# Fitting a nanobody to a DUF6378 domain-containing protein

An arginine on a helix of the target, a DUF6378 domain-containing protein, marks this binding site. The starting nanobody surrounds it with CDR3, its third binding loop, while CDR1 and CDR2 lie toward the target's N-terminus. All structures and binding effects described here are computed, and none is measured.

Target sequence: MSGETMLRHAASVVAERRKIYGEPAAAMAVVARRWSITLGRPITPAEVVLCLIDLKLARLGHDPKHQDSILDIAGYAAVLQEVGR

Starting binder: EVQLVESGGGLVQPGGSLRLSCAASGFEVELYNMYWVRQAPGKGLEWVSEINYYDGSTKYPQSVRGRFTISRDNAKNTLYLQMNSLRPEDTAVYYCAKRLPTSWFSPFSGGPLVRGQGTLVTVSS

Predicted starting complex, target first:
């Protein structure tokens, strides 16, 4: 199946999440504050998103065809663009 | 806003057929995994079909395999369930469903099912 279908789905899910949970930048900033406390140093919202992508890459190292992880990376790439770092 | 409205239920004799419809709004059915689930009187929800957004493949439990067919009409944004060779144990309220995301941090394909109000199918003489 085409990558275009996967990208269209990711875009639709991003739009749906925004309607329900608001802007992703606000959500990532909350986690960045928590992780800064846990790790004892400043963590940015962009770093949070990159770490979320890293989890999906770890899954793909085990199974490169895992469709849910590929979708998640596409969705978080869009989120990364929006958090603006 | 996501809305799902099921229709097409009714009373049918054993061996008969019905086609259920689910009119969707607030999202495009072609872009989501879509499901039919049912709830028999006094029982929990039972999954009866799934259509995959990525490749259009379908899945069914043994209880309905060969008798039920899920399909969609993307131009009408509508999901269907064709039910053939109906049996009394198919009596239930039938719901169409999709997954609702739970947060920015959950898998994009996951989440709990959201469903409509349902349509009653009664299979009886």
């Amino acid at each position: 199946m085409s990558g275009e279908t996967m990208l269209r789905h990711a875009a639709s899910v991003v739009a749906e999440r925004r309607k329900i949970y608001g802007e992703p930048a606000a959500a990532m900033a909350v986690v960045a504050r928590r992780w800064s406390i846990t790790l004892g140093r400043p963590i940015t919202p962009a770093e949070v998103v990159l770490c979320l992508i890293d989890l999906k890459l770890a899954r793909l190292g085990h199974d490169p065809k895992h469709q849910d992880s590929i979708l998640d990376i596409a969705g978080y790439a869009a989120v990364l663009q929006e958090v603006g770092r | 806003e996501v809305q799902l409205v099921e229709s097409g239920g009714g009373l049918v004799q054993p061996g008969g057929s019905l086609r259920l419809s689910c009119a969707a709004s607030g999202f495009e059915v072609e872009l989501y995994n879509m499901y039919w689930v049912r709830q028999a009187p006094g029982k929990g929800l039972e999954w009866v079909s799934e259509i995959n957004y990525y490749d259009g493949s379908t899945k069914y439990p043994q209880s309905v395999r060969g008798r039920f067919t899920i399909s969609r009409d993307n131009a009408k944004n509508t999901l269907y369930l064709q039910m053939n060779s109906l049996r009394p144990e198919d009596t239930a309220v039938y719901y169409c469903a999709k997954r609702l995301p739970t947060s920015w941090f959950s898998p994009f394909s996951g989440g709990p099912l959201v469903r409509g109000q349902g349509t009653l199918v009664t299979v009886s003489s």

Each design mutates the running best, initially the starting binder, and its mutations carry forward only if predicted binding improves. Mutated residues always belong to the binder.

## D55Y and S109T

D55 in CDR2 grazes target M1, and S109 in CDR3 hydrogen-bonds to target D68. Does predicted binding rise after D55Y and S109T?

No, it falls. The variant has no reliable placement on the target, so contacts cannot explain the loss. Both mutations add bulk, and either could be responsible.

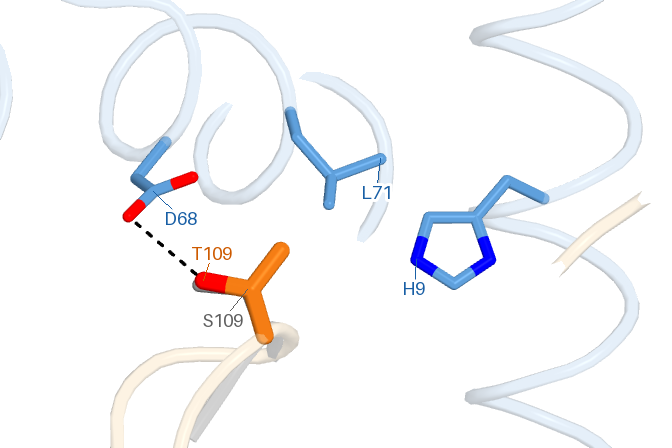
S109T is shown with target H9, D68 and L71, with the old side chain gray, the new one orange and target residues blue. Only one of the repeated predictions is pictured each time, with dashes for its possible hydrogen bonds; the text follows the consensus of the predictions, so the two can differ.

## L31F and P107N

L31 in CDR1 rests against target R8 and has a backbone hydrogen bond with H9. P107 in CDR3 has a backbone hydrogen bond with target R17. Is the version with L31F and P107N a better binder than the running best?

No, it is predicted to be poorer. F31 spreads across target R8, H9 and S12, and N107 bonds to target K56 instead of R17. Nearby contacts shift, and the binder loses E28's salt bridge to target R8 and Y32's hydrogen bond to target S12. Those losses, or a looser loop without proline, may outweigh the gains.

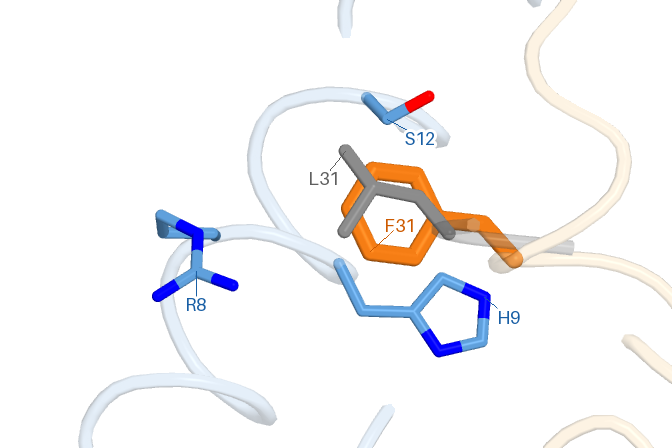
L31F is shown with target R8, H9 and S12.

## D55P and W104Y

D55 only brushes target M1. W104 in CDR3 nestles among target V14, R17, R18, P24, A27 and V79 and hydrogen-bonds to the backbone of G22. Would D55P and W104Y hurt how this binder sticks?

Yes, they are predicted to hurt badly, and no dependable bound structure emerges. Tyrosine may fill this largely nonpolar pocket less fully than tryptophan, though proline could also distort CDR2.

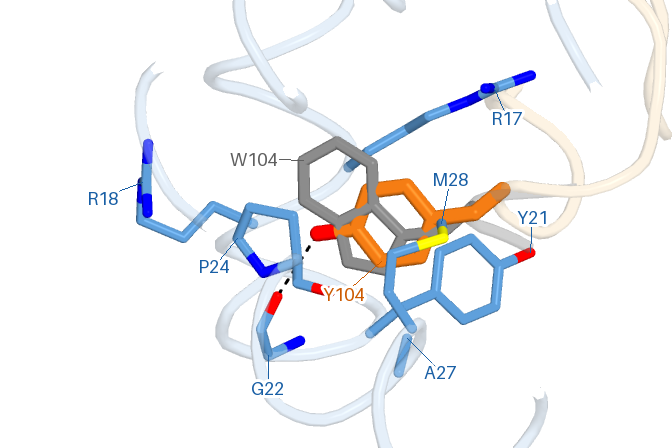
W104Y is shown with target R17, R18, Y21, G22, P24, A27 and M28.

## L100N and W104L

L100 in CDR3 lies against target I20, and W104 occupies the pocket beside target R17. Is the variant with L100N and W104L better, worse or tied?

Worse, by prediction, and its position on the target is uncertain. Both mutations remove nonpolar surface, and leucine lacks tryptophan's hydrogen-bonding ring nitrogen, so either could contribute.

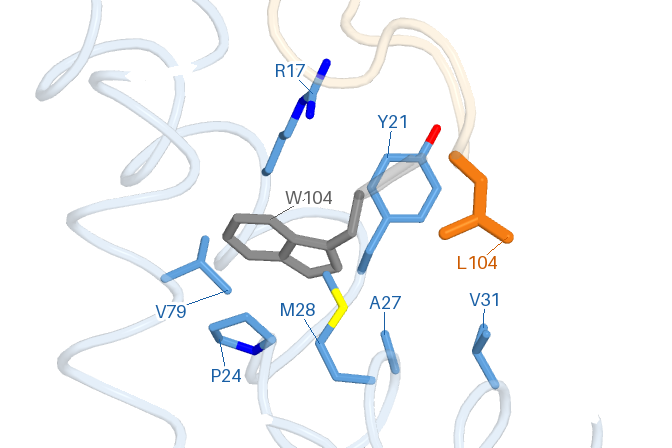
W104L is laid onto the earlier design's pose, with target R17, Y21, P24, A27, M28, V31 and V79.

## Y32R, S103D and F105T

Y32 in CDR1 touches target H9, S12 and V13 and hydrogen-bonds to S12 and E16. In CDR3, S103 has a backbone hydrogen bond with target R17, and F105 covers target A27, M28, V31 and L52. Does predicted binding rise after Y32R, S103D and F105T?

Yes, it rises, and all three mutations enter the running best. R32 forms a salt bridge with target E16 and bonds to both the side chain and backbone of S12. D103 keeps the backbone bond and adds contact with target Y21, while T105 hardly reaches the nonpolar patch.

Charge matching is a plausible reason, with arginine meeting an acid and aspartate sitting near target R17. No single mutation can take the credit, however, and a gain from one could hide a cost from another.

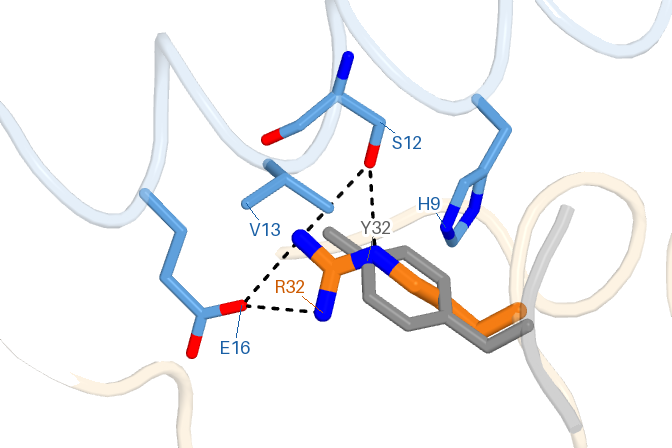
Y32R is shown with target H9, S12, V13 and E16.

## Y54N and K98N

Y54 in CDR2 touches target M1, and K98 in CDR3 forms a salt bridge with target E16. Do Y54N and K98N make a better binder than the running best?

No, the modelled binding is poorer. N54 still reaches target M1, but N98 has no lasting contact, and binder S109 loses its bond to target D68. Removing the positive charge beside target E16 is a likely contributor.

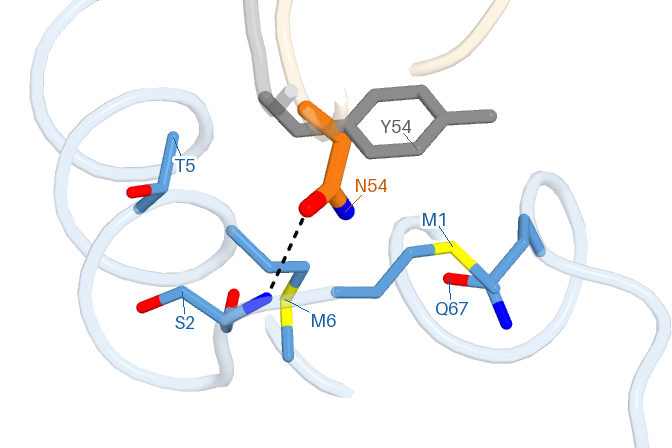
Y54N is shown with target M1, S2, T5, M6 and Q67.

## R32Y and Y53K

R32 engages target S12, V13 and E16, while Y53 in CDR2 lies against target T5 and H9. Would R32Y and Y53K hurt binding?

Yes, a large loss is predicted. Y32 hydrogen-bonds to target S12 and E16 but cannot form a salt bridge, and K53 touches only target H9. Weaker charge pairing and the loss of a ring against the helix may both matter.

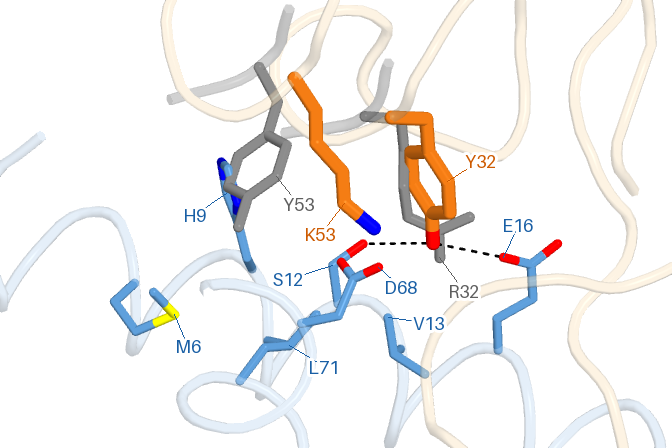
R32Y and Y53K are shown with target M6, H9, S12, V13, E16, D68 and L71.

## L100S, T102Q and P107V

L100 touches target I20. Further along CDR3, T102 and P107 have backbone hydrogen bonds with target R17, which T102 also bonds through its side chain. Would you call the variant with L100S, T102Q and P107V better, worse or a tie?

The prediction is worse. S100 only skims target E16 and I20, and Q102 retains just the backbone bond. V107 keeps its own and adds contact with target D72. Uncovering the nonpolar I20, or giving up proline's rigidity, could explain the decline.

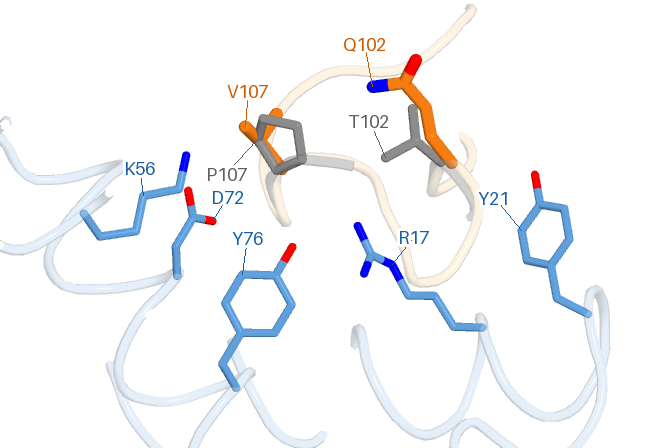
P107V and T102Q are shown with target R17, Y21, K56, D72 and Y76.

## L31F, D103S and W104F

L31 rests on target R8 and S12, D103 meets target R17 and Y21, and W104 fills its pocket while bonding to target G22. Does predicted binding rise after L31F, D103S and W104F?

No, it falls sharply, leaving no trustworthy arrangement to inspect. Phenylalanine is smaller than tryptophan and its ring cannot donate that hydrogen bond, which makes W104F a suspect, though the other mutations may share the blame.

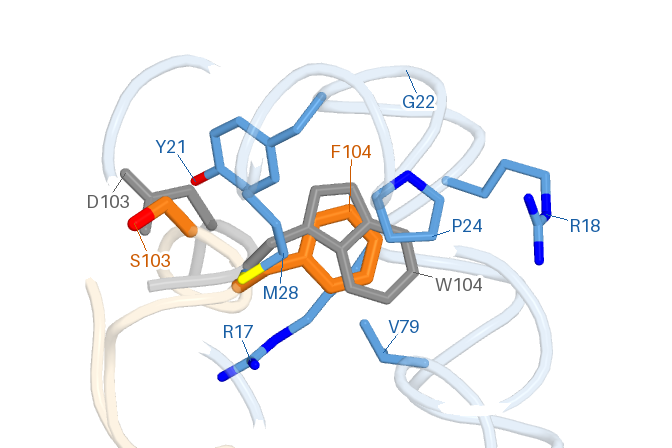
W104F and D103S are shown with target R17, R18, Y21, G22, P24, M28 and V79.

## R32K and S109T

R32 pairs with target E16, bonds to S12 and lies against S12 and V13. S109 bonds to target D68. Is the version with R32K and S109T a better binder than the running best?

No, it is expected to be poorer. T109 keeps its bond and presses against target D68. K32 preserves the salt bridge and the bond to the side chain of target S12, but loses the packing and the bond to its backbone. Arginine's broad, flat tip may therefore offer more than charge, although a cost from T109 cannot be excluded.

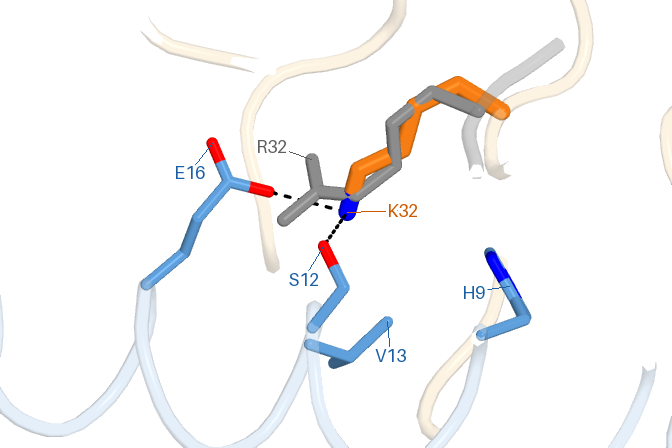
R32K is shown with target H9, S12, V13 and E16.

## W104Y and F108R

W104 reaches target V14 and V79 within its pocket. F108, also in CDR3, sits among target V13, R17, L71, D72, G75 and Y76. Would W104Y and F108R weaken the binder's hold?

Yes, they are predicted to weaken it greatly. Y104 bonds to the backbones of target R18 and G22 but no longer reaches those valines, and R108 finds no stable partner. A charged side chain probably suits the phenylalanine's site poorly, compounding the incomplete fit at binder position 104.

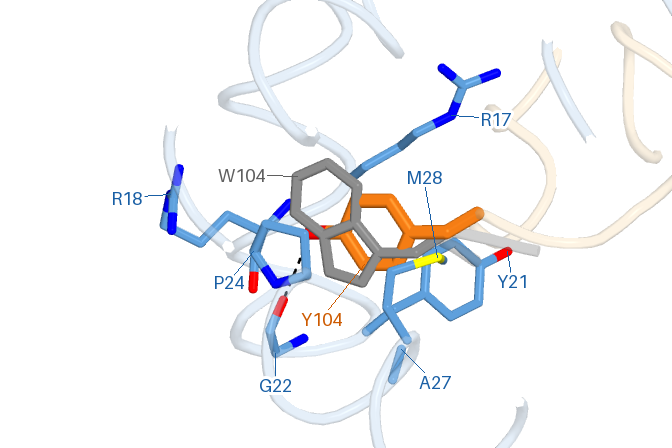
W104Y is shown with target R17, R18, Y21, G22, P24, A27 and M28.

## L31M, S106W and P107Y

L31 contacts target R8, H9 and S12, while S106 and P107 in CDR3 have backbone hydrogen bonds with target R17, and S106 also with target Y76. Which describes the variant with L31M, S106W and P107Y: better, worse or tied?

Much worse, according to the prediction. Its placement is too uncertain to yield contacts, but large rings may not fit where the loop runs so close to target R17.

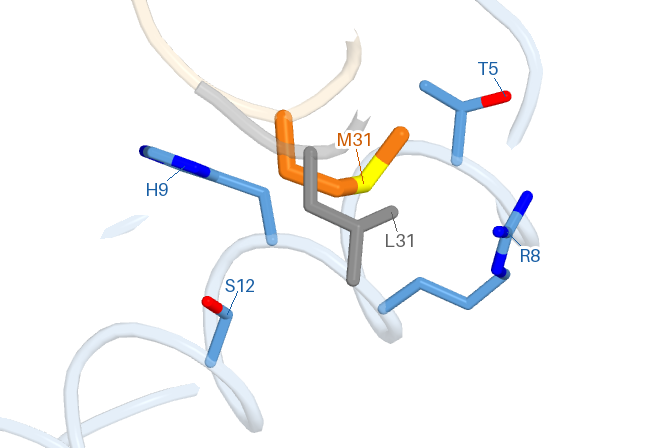
L31M is shown with target T5, R8, H9 and S12.

## N33D and T102G

N33 in CDR1 has no persistent target contact, and T102 bonds to target R17 through both backbone and side chain. Does predicted binding rise after N33D and T102G?

Yes, it rises, and both mutations carry forward. D33 also lacks a lasting contact, G102 keeps only the backbone bond, and binder F108 gains contact with target V14. These contacts do not readily explain the gain. Glycine may ease the loop's turn, or aspartate may improve the charge balance near the target's arginines.

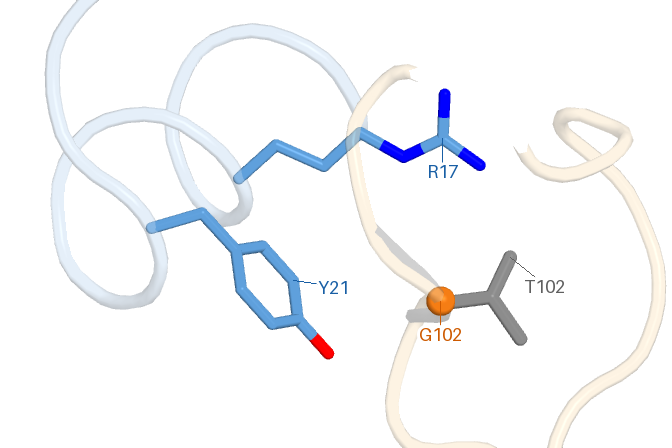
T102G is shown with target R17 and Y21.

## L31K and Y54F

L31 lies against target R8 and S12. Y54 now touches target M1 and Q67 and hydrogen-bonds to the latter. Do L31K and Y54F give a better binder than the running best?

No, the predicted binding is far poorer. K31 merely grazes target S12, F54 shifts to target T5, and binder E30 loses its salt bridge to target R8. Lysine may be repelled by that arginine, and new bonds from binder S109 to target D72 apparently do not compensate.

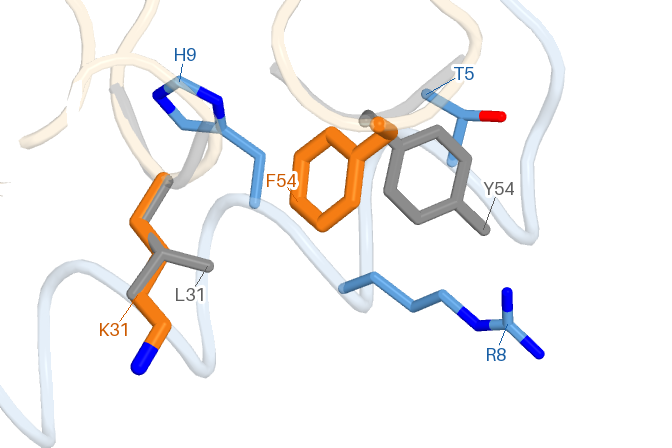
Y54F and L31K are shown with target T5, R8 and H9, with the old binder laid onto the new pose.

## Y54A and T105F

Y54 contacts target M1 and Q67, while T105 makes only glancing contact with target M28, V31 and Y76. Would Y54A and T105F hurt binding?

No, they are predicted to help, and both join the running best. The restored F105 covers target A27, M28, V31 and L52, while A54 keeps contact with target M1. Burying the nonpolar patch again is a likely reason, suggesting that F105T earlier passed on the strength of its companions, though Y54A may contribute too.

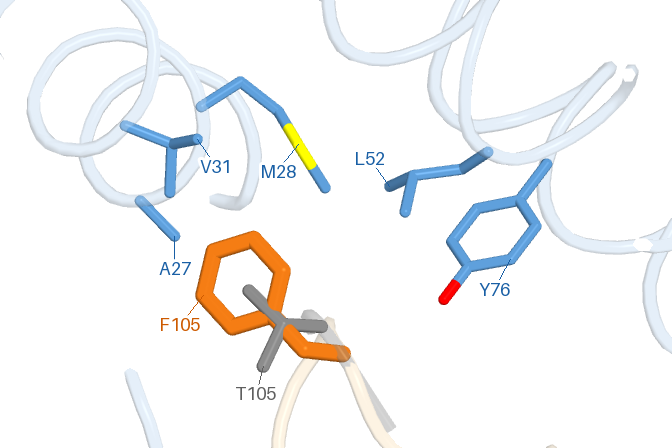
T105F is shown with target A27, M28, V31, L52 and Y76.

## L31W and R99H

L31 rests on target R8 and S12, and R99 in CDR3 has no regular partner on the target. Is the variant with L31W and R99H better, worse or tied?

It is roughly tied in predicted binding, so the running best stays. W31 lies against target T5 and R8 and keeps the backbone bond with H9, while H99 remains unengaged. The larger ring may offset the loss of binder E30's salt bridge and of binder P101's packing against target R17 and I20.

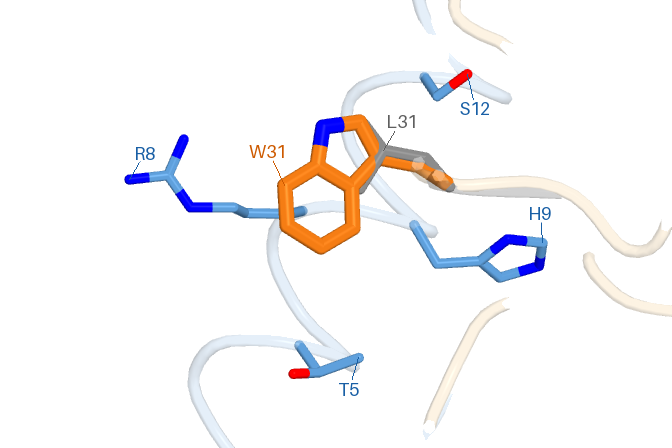
L31W is shown with target T5, R8, H9 and S12.

## L31W and N52A

L31 again starts against target R8 and S12, and N52 in CDR2 makes no sustained target contact. Does predicted binding rise after L31W and N52A?

No, it stays about flat, and neither mutation is kept. W31 again meets target T5 and R8, binder E30 again loses its salt bridge, and A52 gains no partner. The repeat suggests that tryptophan here trades contacts without a net benefit.

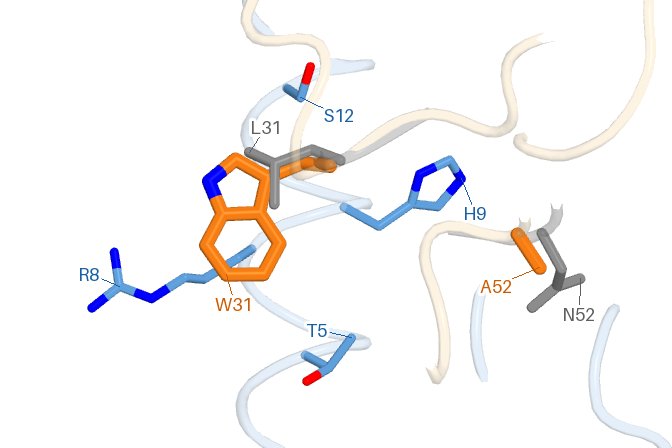
L31W and N52A are shown with target T5, R8, H9 and S12.

## The resulting binder and its target

The overall best is the design that adds Y54A and T105F. It differs from the start by Y32R, N33D, Y54A, T102G and S103D, with position 105 back at phenylalanine. It is predicted to bind far better than the starting binder, and its interface is modelled with confidence.

Final binder: EVQLVESGGGLVQPGGSLRLSCAASGFEVELRDMYWVRQAPGKGLEWVSEINYADGSTKYPQSVRGRFTISRDNAKNTLYLQMNSLRPEDTAVYYCAKRLPGDWFSPFSGGPLVRGQGTLVTVSS

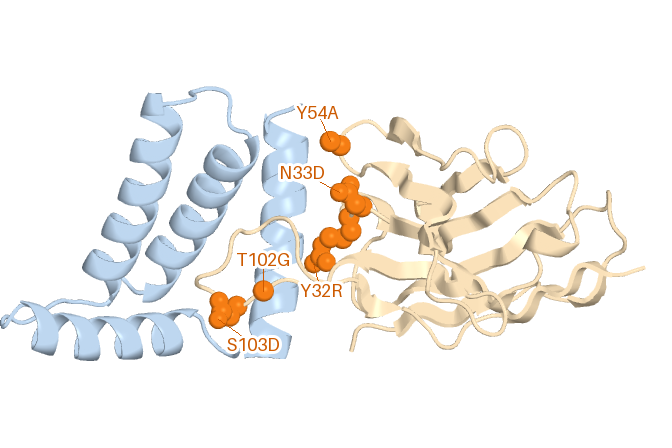
The final complex is shown with the target pale blue, the binder pale orange and side chains that differ from the start as orange spheres.

Because the mutations come in groups, preferences at single positions are inferences. The predictions favor an aromatic core in CDR3: W104 in the pocket by target G22, F105 on the patch around target M28 and V31, and F108 between target V13 and Y76. They also favor compact G102, S106 and P107, which make backbone bonds with target R17, alongside acidic D103 and a nonpolar L100 against target I20.

Around that core, they favor binder R32 and K98 paired with target E16, a nonpolar residue at binder position 31, Y53's ring against target T5 and H9, and a small hydroxyl at binder position 109 facing target D68. Binder position 54 can be small. The predictions weigh against shrinking W104, putting positive charge at binder positions 31, 53 or 108, removing the salt bridges to target E16, and crowding the loop around target R17 with large rings.